# Designing a minibinder against a DinB superfamily protein

Target, a DinB superfamily protein: MDRKSIIQQYWQFAAEKEGWYPPYADALRDVDASLASWRPEGAAANTIWETVAHVIYFKERLIRRIKGFADQPLSGNDETFVVKGSGEAAWQDAVAKLFDTHRTLGRLLQDMEDGDLDTPAPSEPIGAQFLDLTVHDAYHTGQIIFIRKLKGAWPSHRSFS

Starting binder: GAFFRYSGMTAEELMEVIIKRLKKSNSPEDRKLARILEYGNWPKIVRAIKKYLERHPDNEDIRALLEMLLEQQQNDTPPV

Folding the sequences together gives this model.
């Protein structure tokens, strides 16, 4: 199995196909704007919505890097967690944007040859950046699910629809 | 900064405008470039734009996009 095929498999696991962890499709199932905006007490914890905004930011950054665009100026990592909007319509737009951005990266990867993964964008190879995002997705789906568990909004049994 | 037409516009914004225009064309060449701009990586994009400009040397916005992309690759300027 070549590097491209391995990365494509984990790209599917992050969004829509369950492997070792629930993908975004399951982690965000039935999350409304109220739950997405809930902030755990006692810490500077991020909300589900802030985490989704952060994930979208880095997926969009990789899209820009693959196309040869400069990074947007960023004063710090906290800026990537900023949510601009409120209410159910804005939340559903954010969820749609997460999946659309993930699918755009999937299409970019599909059009690459295996050797294209070594292309710097701008300095780090594209393949390494895709791998970083697969780990980043697993990390943040874990956080999303944990927030739901704290709120009592994660099913004790996941198998019946 | 010499080009008021594109002042304040990012390379990404210019590319989106160019893609929309190329997709409205009935030219297979224009549609092929649009797909490469939309889904290609930067070496493929630069190569396709250079080839397109050989046949369309007066296309100012596509030339401006090329200049923006090449400037960003030259950010690793060689030592003096």

All structures and binding outcomes here are computed predictions, not measurements.

## Around the start of binder helix 3

The first variant makes the binder mutations L37->H and P43->L. L37, in helix 2, grazes target K67, while P43, in helix 3, rests against target T119. As long as this pair is included, the binder is predicted to underperform the running best, which is the starting design. No reliable pose emerges. Proline suits a helix's first turn, so losing it may matter, but either mutation could be responsible.

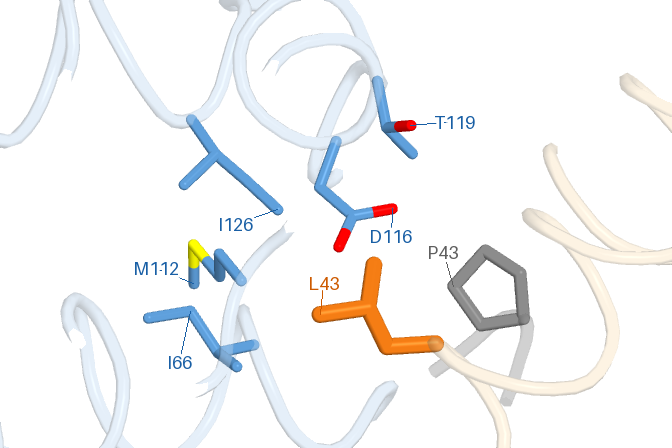
P43->L near target I66, M112 and T119, with the old side chain gray, the new one orange and target residues blue. Dashes in these pictures mark polar contacts in a single prediction; only those that persist from model to model count as bonds in the text.

Next come A11->I and P43->N, replacing a helix 1 contact with target F69 and the proline against target T119. The prediction is a large regression from the running best. The complex is again unresolved, and the two setbacks share the loss of P43.

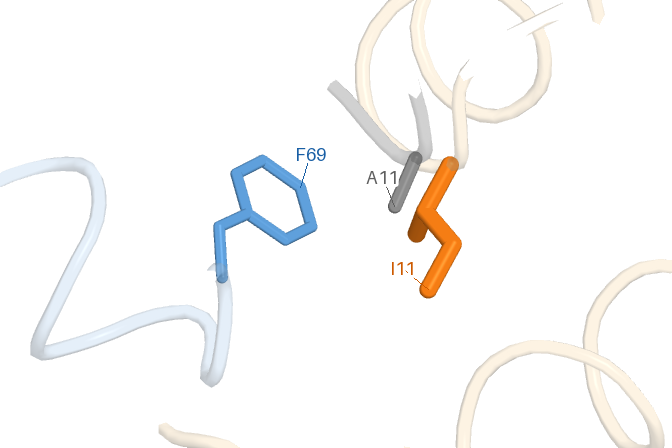
A11->I beside target F69.

W42->I and K44->N both alter helix 3. W42 lies against target I66, K67, G68 and T119, pairs backbone to backbone with I66, and hydrogen-bonds to the P120 backbone. K44 bonds to the target D111 backbone and forms a salt bridge with target D116. Following these mutations, the modelled complex is far less stable. Its pose is uncertain, but isoleucine lacks tryptophan's broad ring and asparagine lacks lysine's charge.

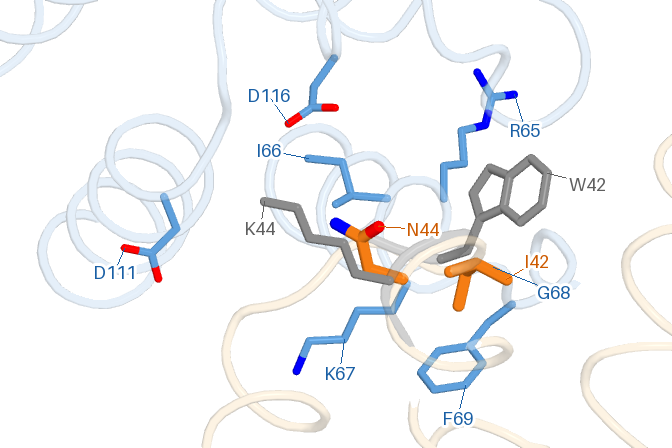
W42->I and K44->N laid onto the earlier design's pose, near target I66, K67, D111 and D116.

W42->H replaces the same tryptophan, while I45->W enlarges a residue touching target K67. Together they are likely a major setback. No dependable placement is found, so a ring added at 45 does not appear to compensate for a smaller one at 42.

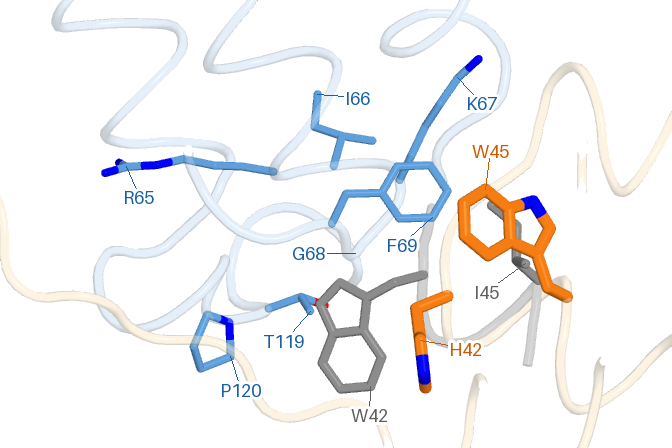
W42->H and I45->W near target I66, K67, G68 and T119.

## The target loop from I66 to A70

A11->V and Q72->M change two binder residues that touch target F69. Q72, in helix 4, also touches target A70 and hydrogen-bonds to its backbone. Introducing both is expected to lower binding. V11 still meets F69, but M72 retains only its packing with A70. Methionine's side chain cannot supply glutamine's hydrogen bond, a plausible cause.

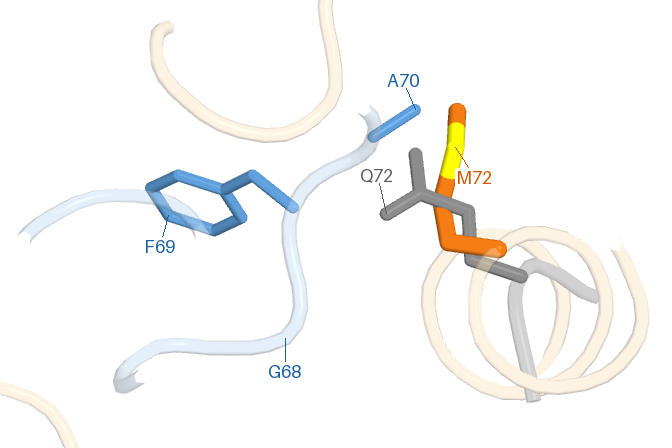
Q72->M beside target G68, F69 and A70.

N41->L changes a loop residue lightly touching target I66, M112, D116 and I126, and W42->H again replaces the tryptophan against the target loop. In the model, this binder falls far short of the running best. With no trustworthy pose, the repeated loss of W42 is only a suspect.

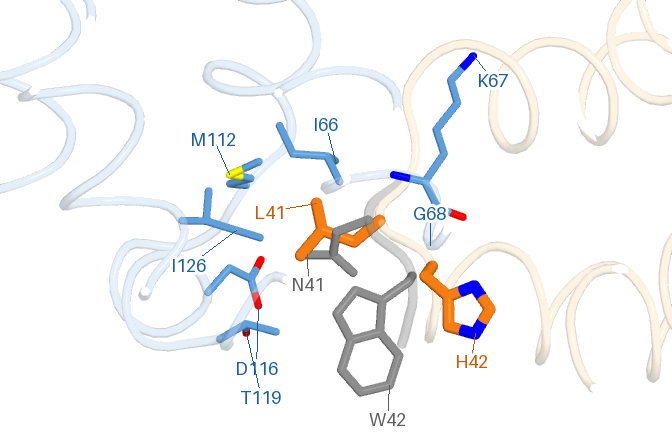
N41->L and W42->H near target I66, M112, D116 and T119.

## The binder loop and target D111

M15->A shortens a helix 1 residue against target F69. G40->S adds a side chain where the binder loop skims target I66, K67 and L108. With both included, the binder is predicted to outbind the running best, and this variant takes its place. A15 still touches F69, S40 hydrogen-bonds to target D111, and binder K44 gains a salt bridge to D111. A small hydroxyl suits that carboxylate and may explain the gain, though M15->A could contribute.

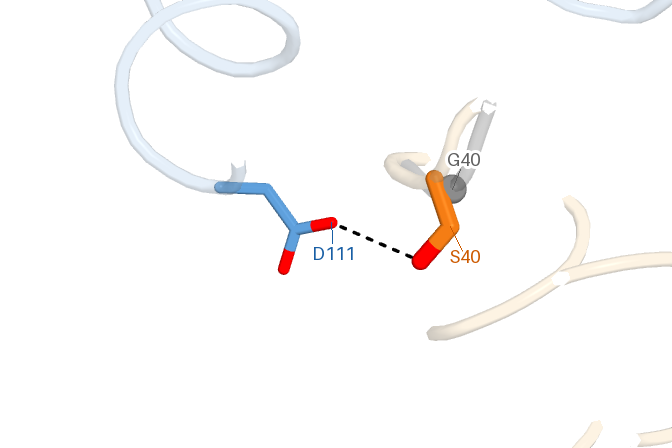
G40->S beside target D111.

On this new background, A11->R lengthens the alanine against target F69, and K44->Q neutralizes the lysine bridging target D111 and D116. The computed result is a steep decline from the running best. There is no convincing pose; lost charge pairing and crowding near F69 are both possible reasons.

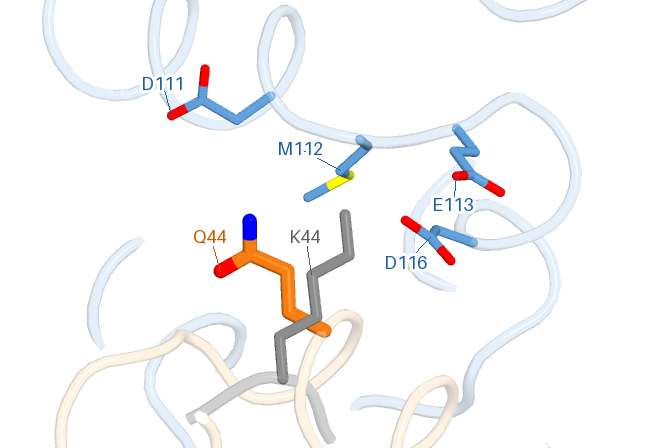
K44->Q near target D111 and D116.

N41->A trims the loop residue brushing target I66, M112, D116, T119 and I126. V80->Q changes the binder's C-terminal residue, which has no steady target contact. After these mutations, the predicted complex is more stable, and both carry forward in the new running best. A41 sits lightly against I66, M112 and I126, Q80 remains free, and binder D76 now meets target P122. K44 loses its bonds to D116 and the D111 backbone but keeps the D111 salt bridge. Alanine may fit these nonpolar neighbours better, although the mixed contact changes do not settle the cause.

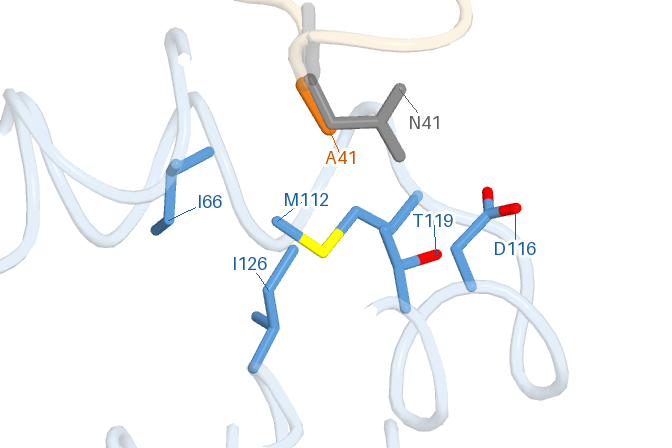
N41->A near target I66, M112 and I126.

E38->D shortens a helix 2 residue whose backbone bonds to target K67, and K44->A removes the lysine paired with target D111. This variant is likely a step back. D38 preserves the backbone bond, but A44 has no steady contact, and binder S40 also lets go of D111. The lysine may help hold the serine in position.

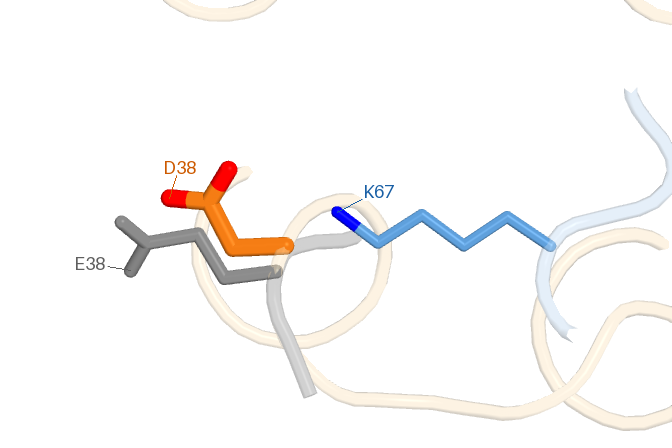
E38->D beside target K67.

## The surface between target K67 and P120

A34->L changes a helix 2 position with no lasting target contact, while W42->M replaces the ring spanning target K67, G68, T119 and P120. Introducing them is predicted to weaken binding. L34 stays out of contact. M42 keeps the I66 backbone bond and the packing with K67 and G68, but loses T119 and P120. Binder P43 also leaves T119, and binder L69 leaves G68. A new backbone bond from binder L37 to K67 apparently cannot offset the missing ring.

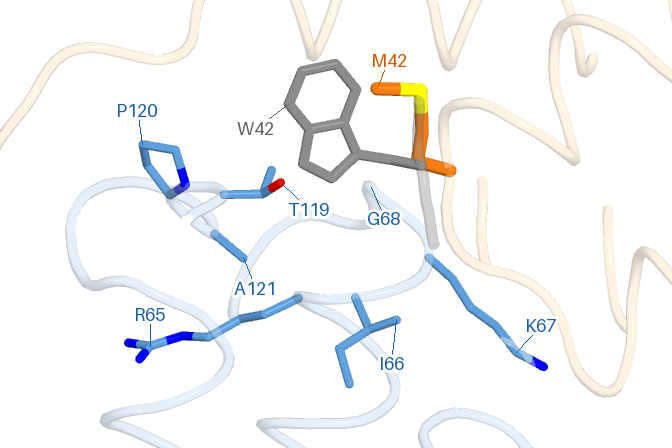
W42->M near target I66, K67, T119 and P120.

W42->M returns with L37->V, at the leucine that grazes target K67. This binder is computed to perform far below the running best. V37 gains a backbone bond to K67, but M42 again misses T119 and P120, and P43 again leaves T119. The contacts do not explain the larger drop, though valine's poor fit in helices could play a part.

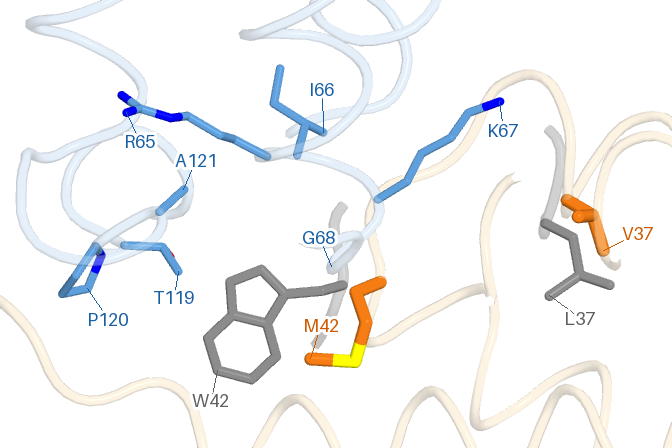
L37->V and W42->M near target K67, T119 and P120.

## The flanks at target R64 and D111

E12->A shortens a helix 1 residue lying against target R64 and F69, and P78->R changes a tail residue just reaching target S123. While these mutations are present, the binder is expected to trail the running best. R78 touches S123 just as lightly, whereas A12 keeps F69 but loses R64. Glutamate's reach and negative charge probably suit that arginine.

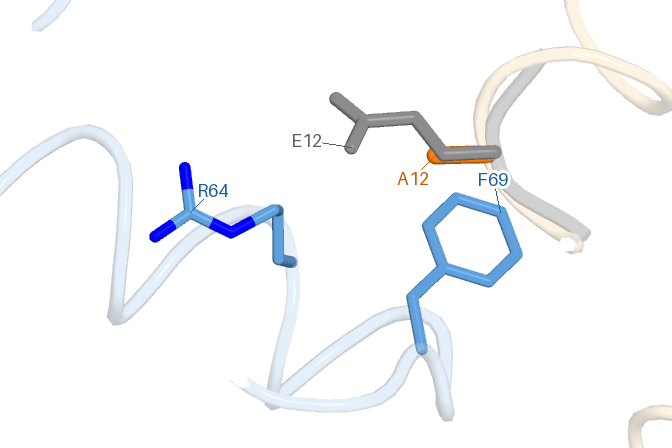
E12->A beside target R64 and F69.

E38->K reverses the charge of the residue backbone-bonded to target K67, and S40->T adds a methyl to the serine bonded to target D111. The model gives a large regression from the running best. It cannot place the binder with confidence. Lysine might be repelled by K67, or threonine might crowd the loop.

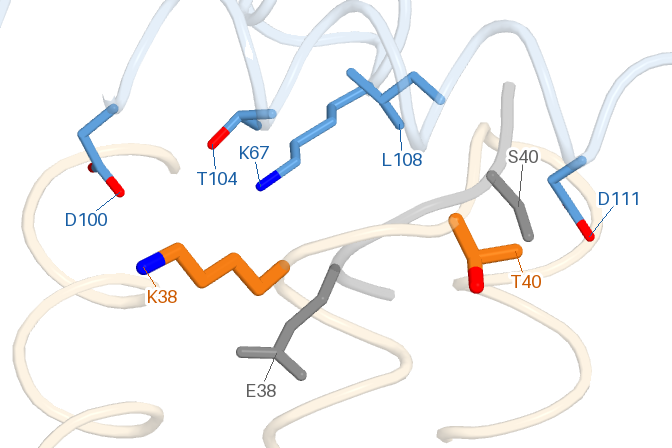
E38->K and S40->T near target K67, L108 and D111.

## The binder's aromatic contacts

Y39->D replaces a helix 2 tyrosine that lies against and hydrogen-bonds to target R107, and W42->F shrinks the ring reaching target T119 and P120. Following this pair, the complex is predicted to be much less stable. D39 makes a salt bridge with R107 but gives up the packing. F42 holds I66, K67 and G68 while losing T119 and P120. Phenylalanine has no ring NH to donate, so being aromatic is probably not enough here.

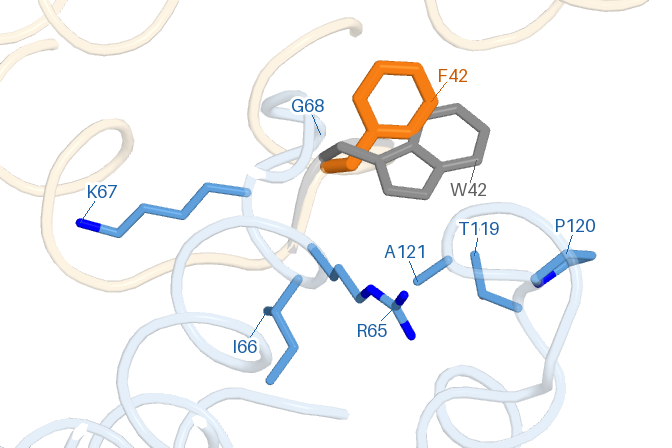
W42->F near target I66, K67, T119 and P120.

A15->W enlarges the alanine against target F69, and W42->H swaps out the tryptophan bonded to target P120. The combination is likely a severe setback. W15 touches target K67 as well as F69, and binder L37 and S40 gain backbone bonds to K67. However, H42 misses T119 and P120, and binder P43, L69 and D76 part from target T119, G68 and P122, respectively. The binder seems to shift toward K67 at the expense of the loop around P120.

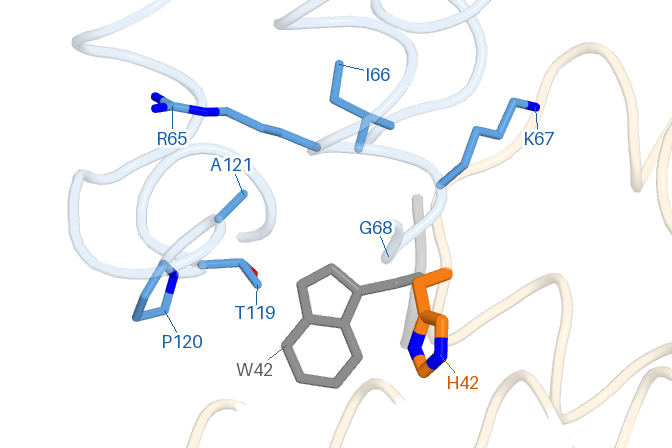
W42->H near target K67, G68, T119 and P120.

E12->N alters the contact with target R64 and F69, while W42->T puts a small, branched residue in place of the ring between target K67 and P120. Introducing both is expected to lower binding sharply. No credible pose results, which fits the other losses of W42 without isolating its role.

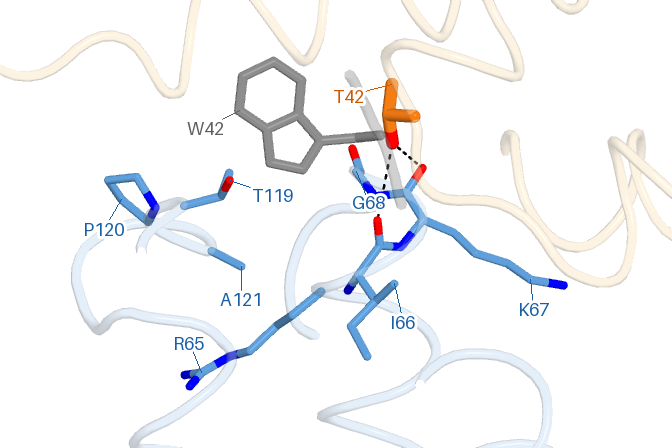
W42->T near target I66, K67, T119 and P120.

## What this target wants from a binder

The best design overall carries M15->A, G40->S, N41->A and V80->Q. It is predicted to bind far better than the start, with a confidently modelled interface.

Final binder: GAFFRYSGMTAEELAEVIIKRLKKSNSPEDRKLARILEYSAWPKIVRAIKKYLERHPDNEDIRALLEMLLEQQQNDTPPQ

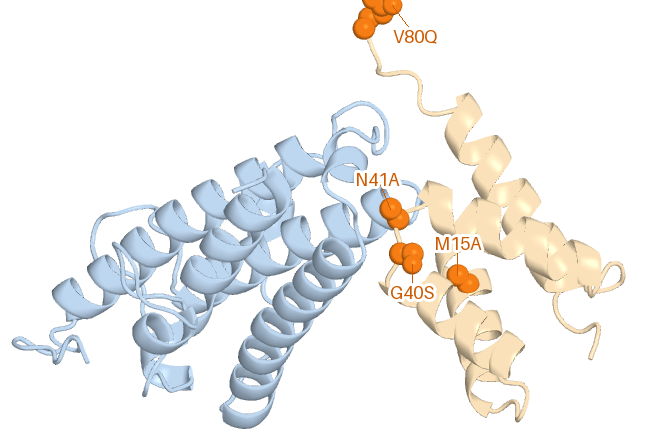
The whole final complex, with the target pale blue, the binder pale orange and side chains that differ from the start as orange spheres.

Because mutations came in pairs, each position's role is an inference. The predictions favor tryptophan at binder position 42, spanning target K67 and G68 to T119 and hydrogen-bonding to P120, flanked by P43 against T119 and I45 against K67. They favor a compact S40 and A41 loop, with serine's hydroxyl and K44's positive charge both engaging target D111.

Around target F69, the favored binder has alanines at 11 and 15, a nonpolar L69, and E12 reaching target R64. Binder Q72 lies against target A70, Y39 gives target R107 both a ring and a hydrogen bond, the E38 backbone holds target K67, and D76 touches target P122.

The predictions argue against replacing W42 or P43, neutralizing K44, or adding bulk beside target F69. Extra bonds to target K67 never rescue a variant that loses its hold on T119 and P120.